Engineer: The starting design is a nanobody against the bacterial cobalamin biosynthesis protein CbiX.

The target sequence is: MAKLLFLGVHGSADPTNAAMPFIMANGAKQAGHEAQIVLANEAVDLLTGPVAENLVPFGWPPFKEILAETLAAKIPIHV

The nanobody sequence is: QVQLVESGGGLVQAGGSLRLSCAASGAFSSLLTMTWFRQAPGKEREFVAAVIGNGLFTTYLPSVKGRFTISRDNAKNTVYLQMSSLKPEDTAVYYCGGVELYIGTSEDFYNYWGQGTQVTVSS

The predicted pose of the binder on its target:
């Protein structure tokens, strides 16, 4: 078991990189690790409803589904 | 800077419904996350639900998911907890909380709390 911190710095202008900290944190939690997320820079805007609702990363599910998994897993997010 | 006041608690029979309200004064728009916690006698505060941002994202304690709904009305600076299918185990003081820069279930990171409202569910 590890304690992992994932830093998000990309916003909606780069959808795949914006989603990646959440994708990785979800994977770490599924693997039995502790995970936390910190958002900075452009990533602080991801939690506004219209951005998060409509953001679709290339090759991944819509961001709102990825974020819903993060919330269901009780992964802390600090801004 | 933000004051939170809960209301809507009371006595209700098992299977019944209640709607709790949390009215905020001050800088409500600065609060990224609004939450409800509860505390039964002799127990620690327990996370119940949270609503994030403009109200689009929510998360729940597993035992209340499907029965409780948290919502946020930014025009009225108010957070609600609609409780349905209430059980005696839901009996507790319910606290409304808020925070500017955190999403999660740890009470230690919430900066603002109301005084609580008692919910009692009789069998």
């Amino acid at each position: 078991m590890a304690k992992l911190l994932f830093l998000g710095v990309h916003g909606s202008a780069d959808p795949t990189n914006a989603a990646m900290p959440f994708i990785m944190a979800n994977g770490a939690k599924q693997a039995g690790h502790e995970a936390q997320i910190v958002l900075a820079n452009e990533a602080v805007d991801l939690l506004t409803g219209p951005v998060a609702e409509n953001l679709v990363p290339f090759g991944w599910p819509p961001f709102k589904e990825i974020l819903a998994e993060t919330l269901a897993a009780k992964i802390p997010i600090h801004v | 800077q933000v004051q939170l006041v809960e209301s809507g608690g009371g006595l209700v029979q098992a299977g019944g419904s209640l709607r709790l309200s949390c009215a905020a004064s001050g800088a409500f728009s600065s609060l990224l996350t609004m939450t409800w916690f509860r505390q039964a006698p002799g127990k620690e505060r327990e996370f119940v639900a949270a609503v994030i941002g403009n109200g689009l994202f929510t998360t729940y304690l597993p035992s209340v998911k499907g029965r409780f709904t948290i919502s946020r009305d930014n025009a009225k600076n108010t957070v609600y907890l609609q409780m349905s299918s209430l059980k005696p185990e839901d009996t507790a003081v319910y606290y409304c909380g808020g925070v500017e820069l955190y999403i999660g279930t740890s009470e230690d990171f919430y900066n603002y709390w109301g005084q609580g409202t008692q919910v009692t569910v009789s069998s």

How does it sit on the target?

Analyst: Every structure and change in binding described here is computed rather than measured. Numbering runs sequentially along each chain, without an antibody scheme.

In the binder's CDR3, Leu101 and Ile103 form backbone hydrogen bonds with target Val79 and Ile77. Binder Tyr102 and Phe109 lie against target His78, and Thr105 meets target Lys74. From CDR1, Leu32 touches target Leu47. CDR2 covers a helical patch that includes target Glu53, Lys64, Leu67 and Leu71, while binder Thr59 and Tyr60 hydrogen-bond to target Lys74.

Engineer: What does phenylalanine 109 to threonine do in CDR3?

Analyst: The mutant underperforms the starting design in silico. Phe109 rests against target His78, and with threonine the binder has no reliable placement. A small polar side chain probably cannot replace the ring's broad surface.

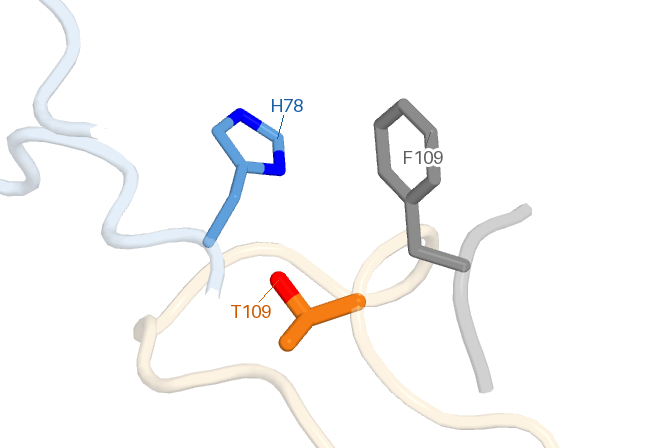
Phenylalanine 109 to threonine beside target His78, with the old side chain gray, the new one orange and target residues blue. Only one of the repeated predictions is pictured each time, with dashes for its possible hydrogen bonds; the text counts only contacts that most of the models share.

Engineer: And leucine 32 to valine, in CDR1?

Analyst: That gives a poorer predicted binder. Leu32 reaches target Leu47, whereas the mutant's position is uncertain. Valine is also hydrophobic, but may be too short to span the gap.

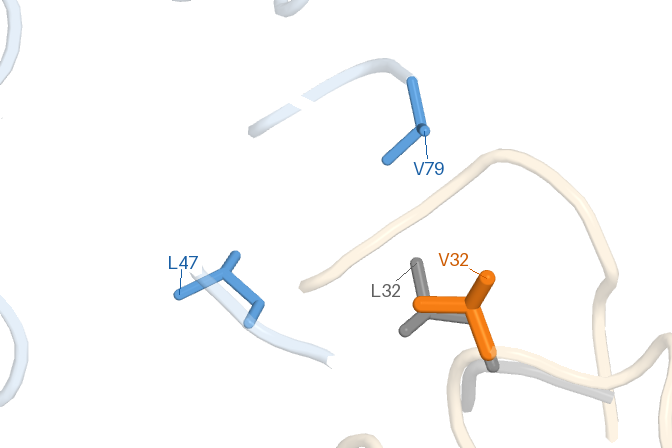
Leucine 32 to valine, with target Leu47 and Val79.

Engineer: What about threonine 105 to serine, in CDR3?

Analyst: Predicted binding is about the same, so the starting design stays. Serine gives up the steady contact with target Lys74, and the binder shifts. Threonine's methyl group seems to contribute little overall.

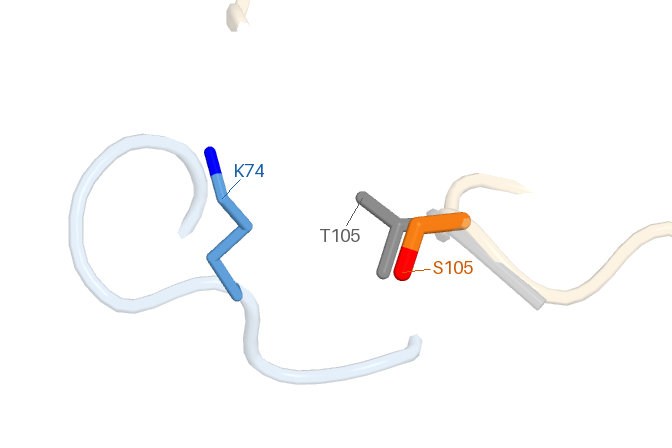
Threonine 105 to serine near target Lys74.

Engineer: How does isoleucine 52 to leucine fare in CDR2?

Analyst: It underperforms in silico. Ile52 sits against target Leu71, but leucine yields no dependable model of the complex. The two are the same size, which suggests that the position of the branch matters.

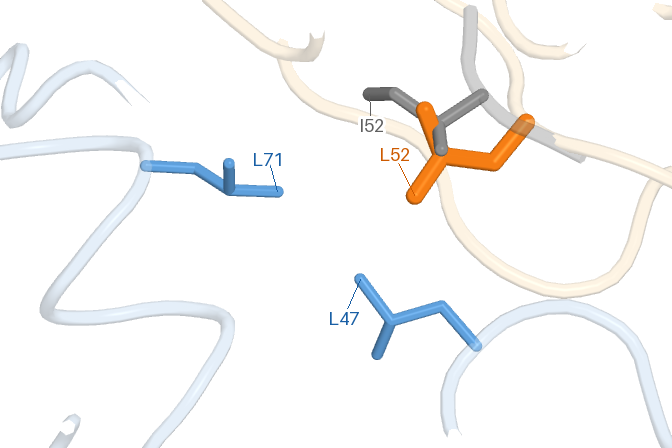
Isoleucine 52 to leucine, with target Leu47 and Leu71.

Engineer: What happens with tyrosine 102 to serine, in CDR3?

Analyst: This mutant is a poorer predicted binder. Tyrosine lies against target His78, and with serine the binding arrangement is unresolved. Losing the large side chain plausibly removes support between the neighbouring backbone hydrogen bonds.

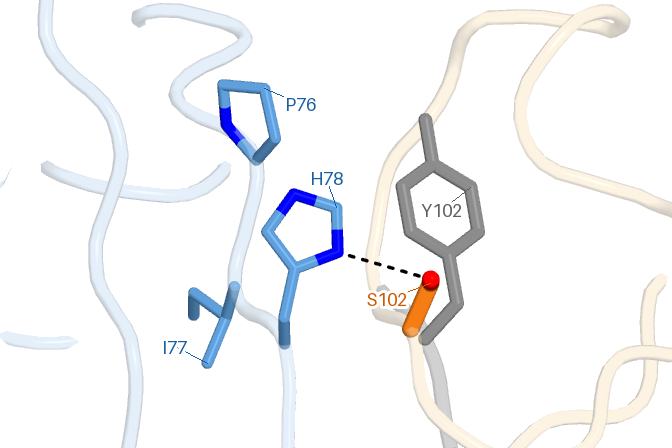
Tyrosine 102 to serine beside target Pro76, Ile77 and His78.

Engineer: And leucine 56 to phenylalanine, in CDR2?

Analyst: It outperforms the start in silico and becomes the best design so far. Leucine touches target Glu53, while phenylalanine reaches both Glu53 and Lys64. The broader ring may lie along the carbon stretches of those charged side chains. Elsewhere, binder Leu32 gains contact with target Val79.

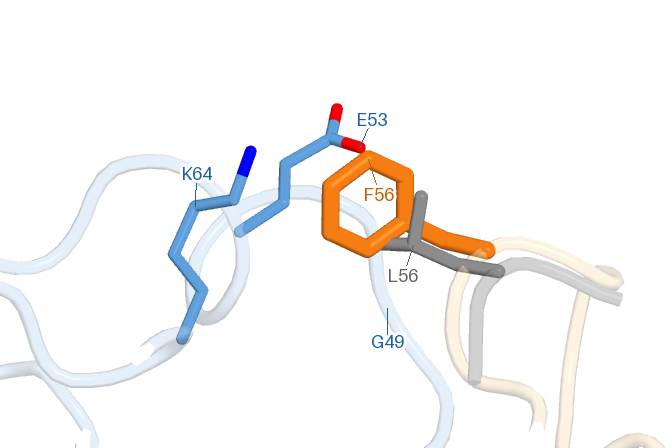
Leucine 56 to phenylalanine, with target Gly49, Glu53 and Lys64.

Engineer: With Phe56 in place, what does tyrosine 102 to threonine do?

Analyst: It makes a far poorer predicted binder. In this design Tyr102 touches target Pro76 as well as His78, and the mutant cannot be placed with confidence. Threonine keeps a hydroxyl, but probably lacks the reach to cover that surface.

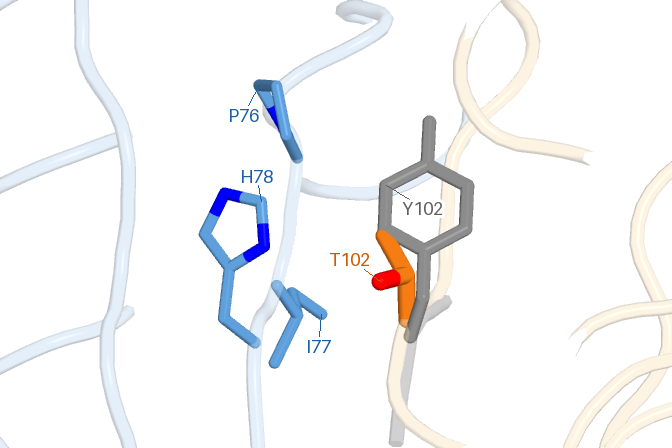
Tyrosine 102 to threonine near target Pro76, Ile77 and His78.

Engineer: What about phenylalanine 57 to leucine, in CDR2?

Analyst: The two are roughly level in silico, and Phe57 stays. The ring contacts target Leu47, Ala52, Glu53, Lys64 and Leu67, while leucine settles against Leu67, Ala68 and Leu71. Other contacts adjust too: binder Ile52 picks up target Leu71, for example, and binder Tyr102 leaves target Pro76. This largely nonpolar patch seems to accept another hydrophobic shape.

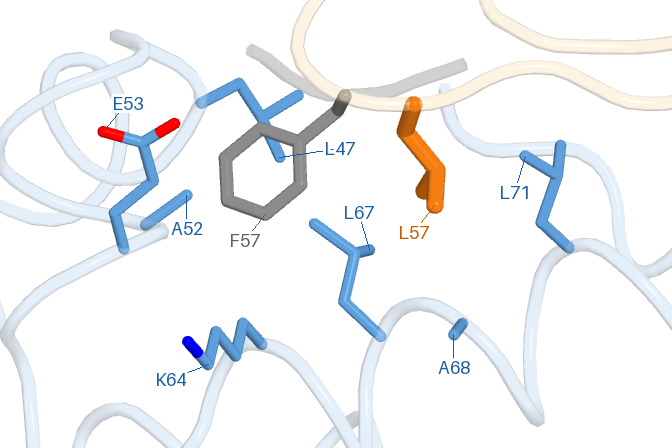
Phenylalanine 57 to leucine among target Leu47, Ala52, Glu53, Lys64, Leu67, Ala68 and Leu71.

Engineer: And phenylalanine 57 to histidine?

Analyst: That mutant underperforms by a wide margin in silico. Where phenylalanine nestles by target Leu47 and Leu67, histidine leaves no trustworthy fit. Since leucine is tolerated, hydrophobic character probably matters more here than having a ring.

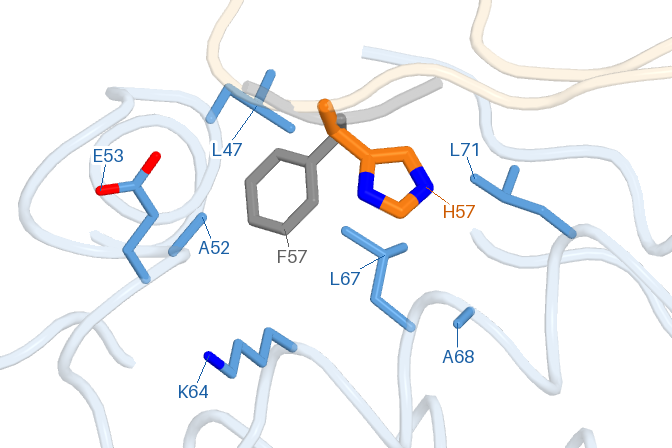
Phenylalanine 57 to histidine, with target residues including Leu47, Lys64, Leu67 and Leu71.

Engineer: What does leucine 101 to phenylalanine do in CDR3?

Analyst: Predicted binding is essentially unchanged, so leucine is kept. Both residues touch target Val79 and make the same backbone hydrogen bond with it. The added bulk brings no evident benefit.

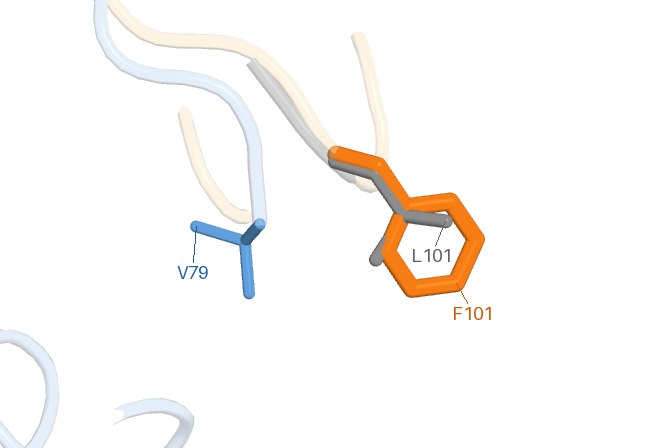
Leucine 101 to phenylalanine beside target Val79.

Engineer: How about isoleucine 103 to phenylalanine, in the same loop?

Analyst: The result is a much poorer predicted binder. Ile103 fits against target Leu47 and Ile77 and pairs with the backbone of Ile77. With phenylalanine no convincing complex emerges, perhaps because the ring is too large to let the backbones meet.

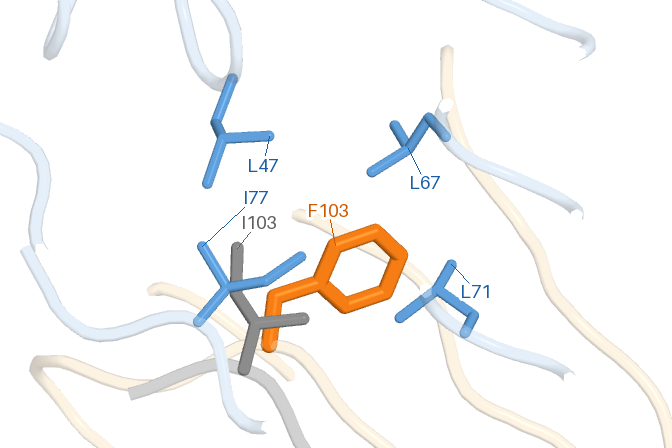
Isoleucine 103 to phenylalanine, with target Leu47, Leu67, Leu71 and Ile77.

Engineer: And isoleucine 103 to valine?

Analyst: This one outperforms the best design so far in silico and is carried forward. Valine keeps both the hydrogen bond and the packing with target Ile77, but no longer reaches target Leu47. Binder Leu32 meanwhile moves from target Val79 to Leu47. A smaller branched side chain may let the loops settle more comfortably.

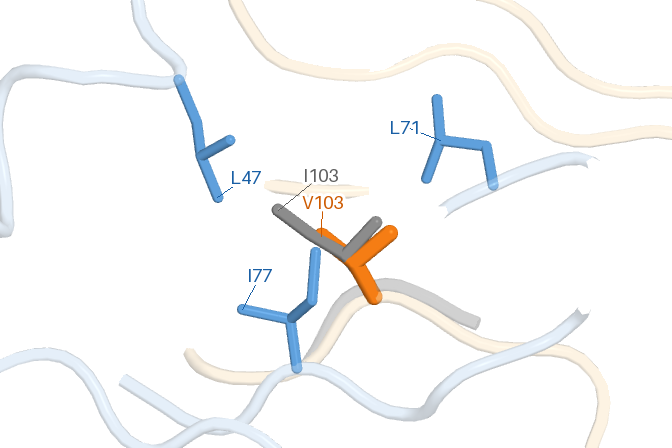
Isoleucine 103 to valine near target Leu47, Leu71 and Ile77.

Engineer: What follows from leucine 32 to arginine?

Analyst: It underperforms severely in silico. Leucine makes a hydrophobic contact with target Leu47, and arginine leaves the binder's placement in doubt. Together with the valine result, this suggests that the site needs both nonpolar character and leucine's reach.

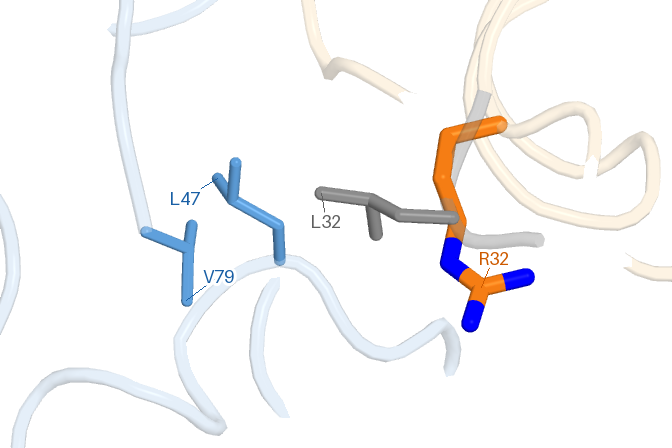
Leucine 32 to arginine, with target Leu47 and Val79.

Engineer: Now that the binder has Val103, how does tyrosine 102 to threonine fare?

Analyst: It is again a far poorer predicted binder. Tyrosine still lies on target His78, and the mutant has no well-defined position. Shortening the neighbouring side chain apparently does not make tyrosine dispensable.

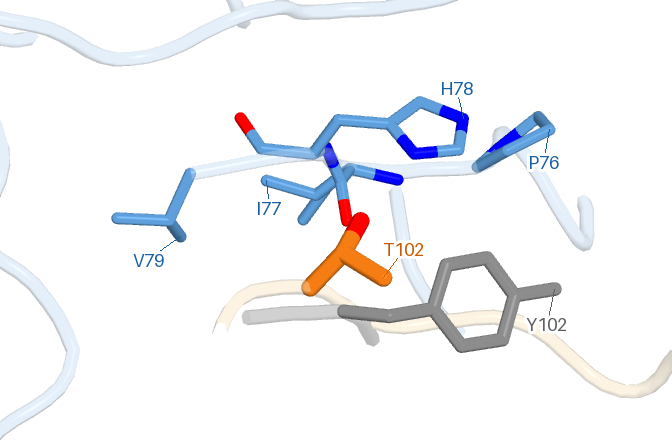
Tyrosine 102 to threonine, laid onto the earlier design's pose, with target Pro76, Ile77, His78 and Val79.

Engineer: And tyrosine 102 to arginine?

Analyst: The mutant underperforms in silico. Arginine keeps the contact with target His78, but binder Phe109 slips from His78 to target Pro76, and binder Phe56 gains target Pro50. A long, flexible side chain may only partly reproduce tyrosine's fit.

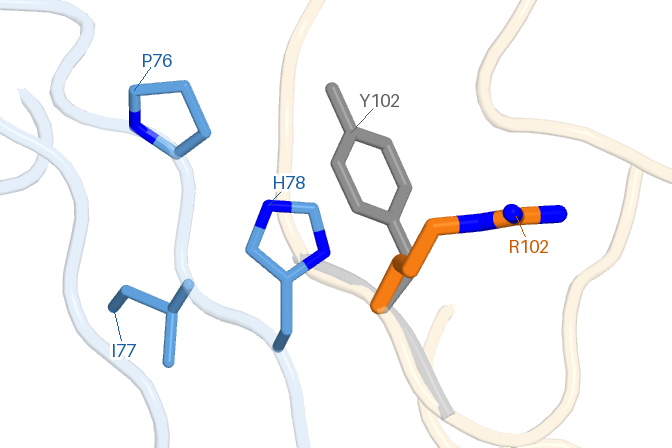
Tyrosine 102 to arginine beside target Pro76, Ile77 and His78.

Engineer: What about leucine 101 to asparagine?

Analyst: That is a far better predicted binder, and it becomes the best design so far. Like leucine, asparagine touches target Val79 and hydrogen-bonds to its backbone, so the contacts do not explain the gain. Val79 ends the target chain shown, and a small polar residue might suit that edge better than leucine or phenylalanine.

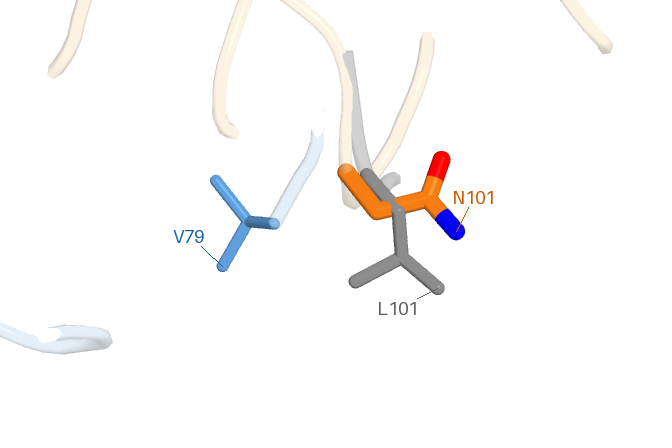
Leucine 101 to asparagine beside target Val79.

Engineer: What does serine 106 to aspartate do in CDR3?

Analyst: It strongly outperforms the best design so far in silico and is kept. Neither residue makes a lasting contact with the target, although binder Asn54, over in CDR2, gains a backbone hydrogen bond with target Thr48. The effect may be indirect, through loop shape or charge, but the contacts cannot settle that.

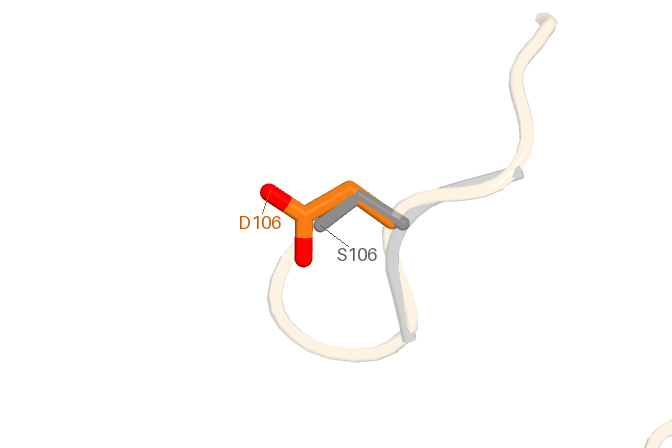
Serine 106 to aspartate, with no target residue near enough to be drawn.

Engineer: And glycine 53 to proline, in CDR2?

Analyst: It gives a poorer predicted binder. Glycine only grazes target Leu47 and Thr48, while proline presses against Thr48. Binder Asn54 trades its backbone bond with Thr48 for a hydrogen bond to target Gly49 and packing against Glu53. Binder Ile52 also loses target Leu71, and binder Thr59 loses its bond to target Lys74. Proline's rigidity may distort the loop at a cost greater than the new contacts repay.

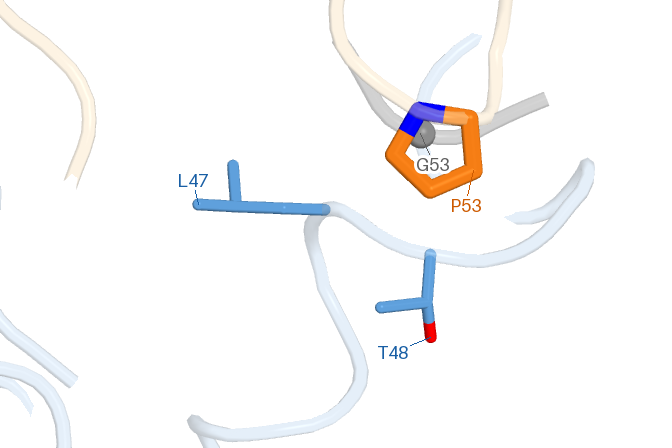
Glycine 53 to proline near target Leu47 and Thr48.

Engineer: How does tyrosine 102 to phenylalanine fare?

Analyst: It underperforms heavily in silico. The ring still meets target His78, but binder Asn54 loses its hydrogen bonds with target Thr48 and Glu53. Tyrosine's hydroxyl seems to matter, though the local contacts do not show why.

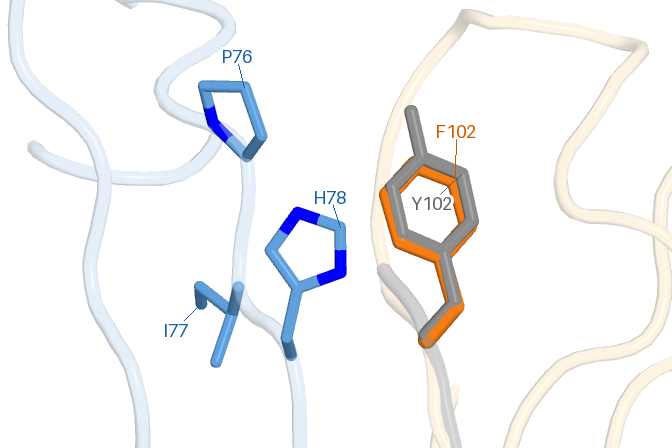
Tyrosine 102 to phenylalanine, with target Pro76, Ile77 and His78.

Engineer: Which design comes out best overall?

Analyst: The one combining leucine 56 to phenylalanine, isoleucine 103 to valine, leucine 101 to asparagine and serine 106 to aspartate. It is a far better predicted binder than the start, and its interface is modelled with confidence.

Its sequence is: QVQLVESGGGLVQAGGSLRLSCAASGAFSSLLTMTWFRQAPGKEREFVAAVIGNGFFTTYLPSVKGRFTISRDNAKNTVYLQMSSLKPEDTAVYYCGGVENYVGTDEDFYNYWGQGTQVTVSS

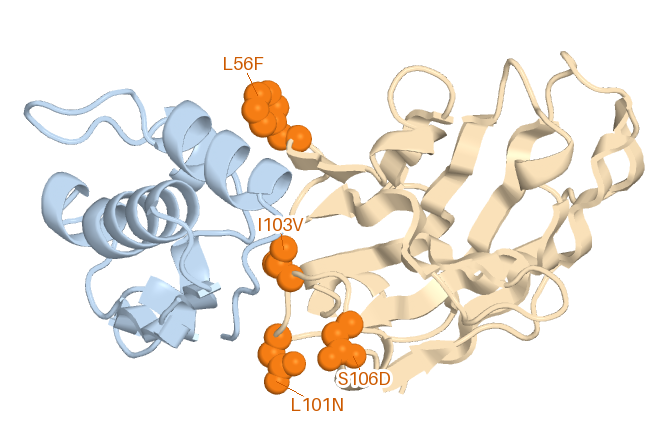
The whole final complex, with the target pale blue, the binder pale orange and the side chains that differ from the start as orange spheres.

Engineer: So what does this target want from a binder?

Analyst: The predictions favor a CDR3 that pairs its backbone with target Ile77 and Val79, using a compact valine at 103 and a polar asparagine at 101. Target His78 is best covered by binder Tyr102, hydroxyl included, and Phe109. Aspartate is preferred at 106 despite having no steady contact, while 105 accepts threonine or serine.

Around target Leu47 and the helices, they favor well-fitted hydrophobic binder residues: leucine at 32, isoleucine at 52, phenylalanine at 56, and phenylalanine or leucine at 57. Binder Asn54, Thr59 and Tyr60 add hydrogen bonds, though no mutant tests them directly.

They disfavor a shorter or charged side chain at 32, leucine at 52, proline at 53, histidine at 57, a bulky ring at 103, threonine at 109, and every replacement tried for Tyr102.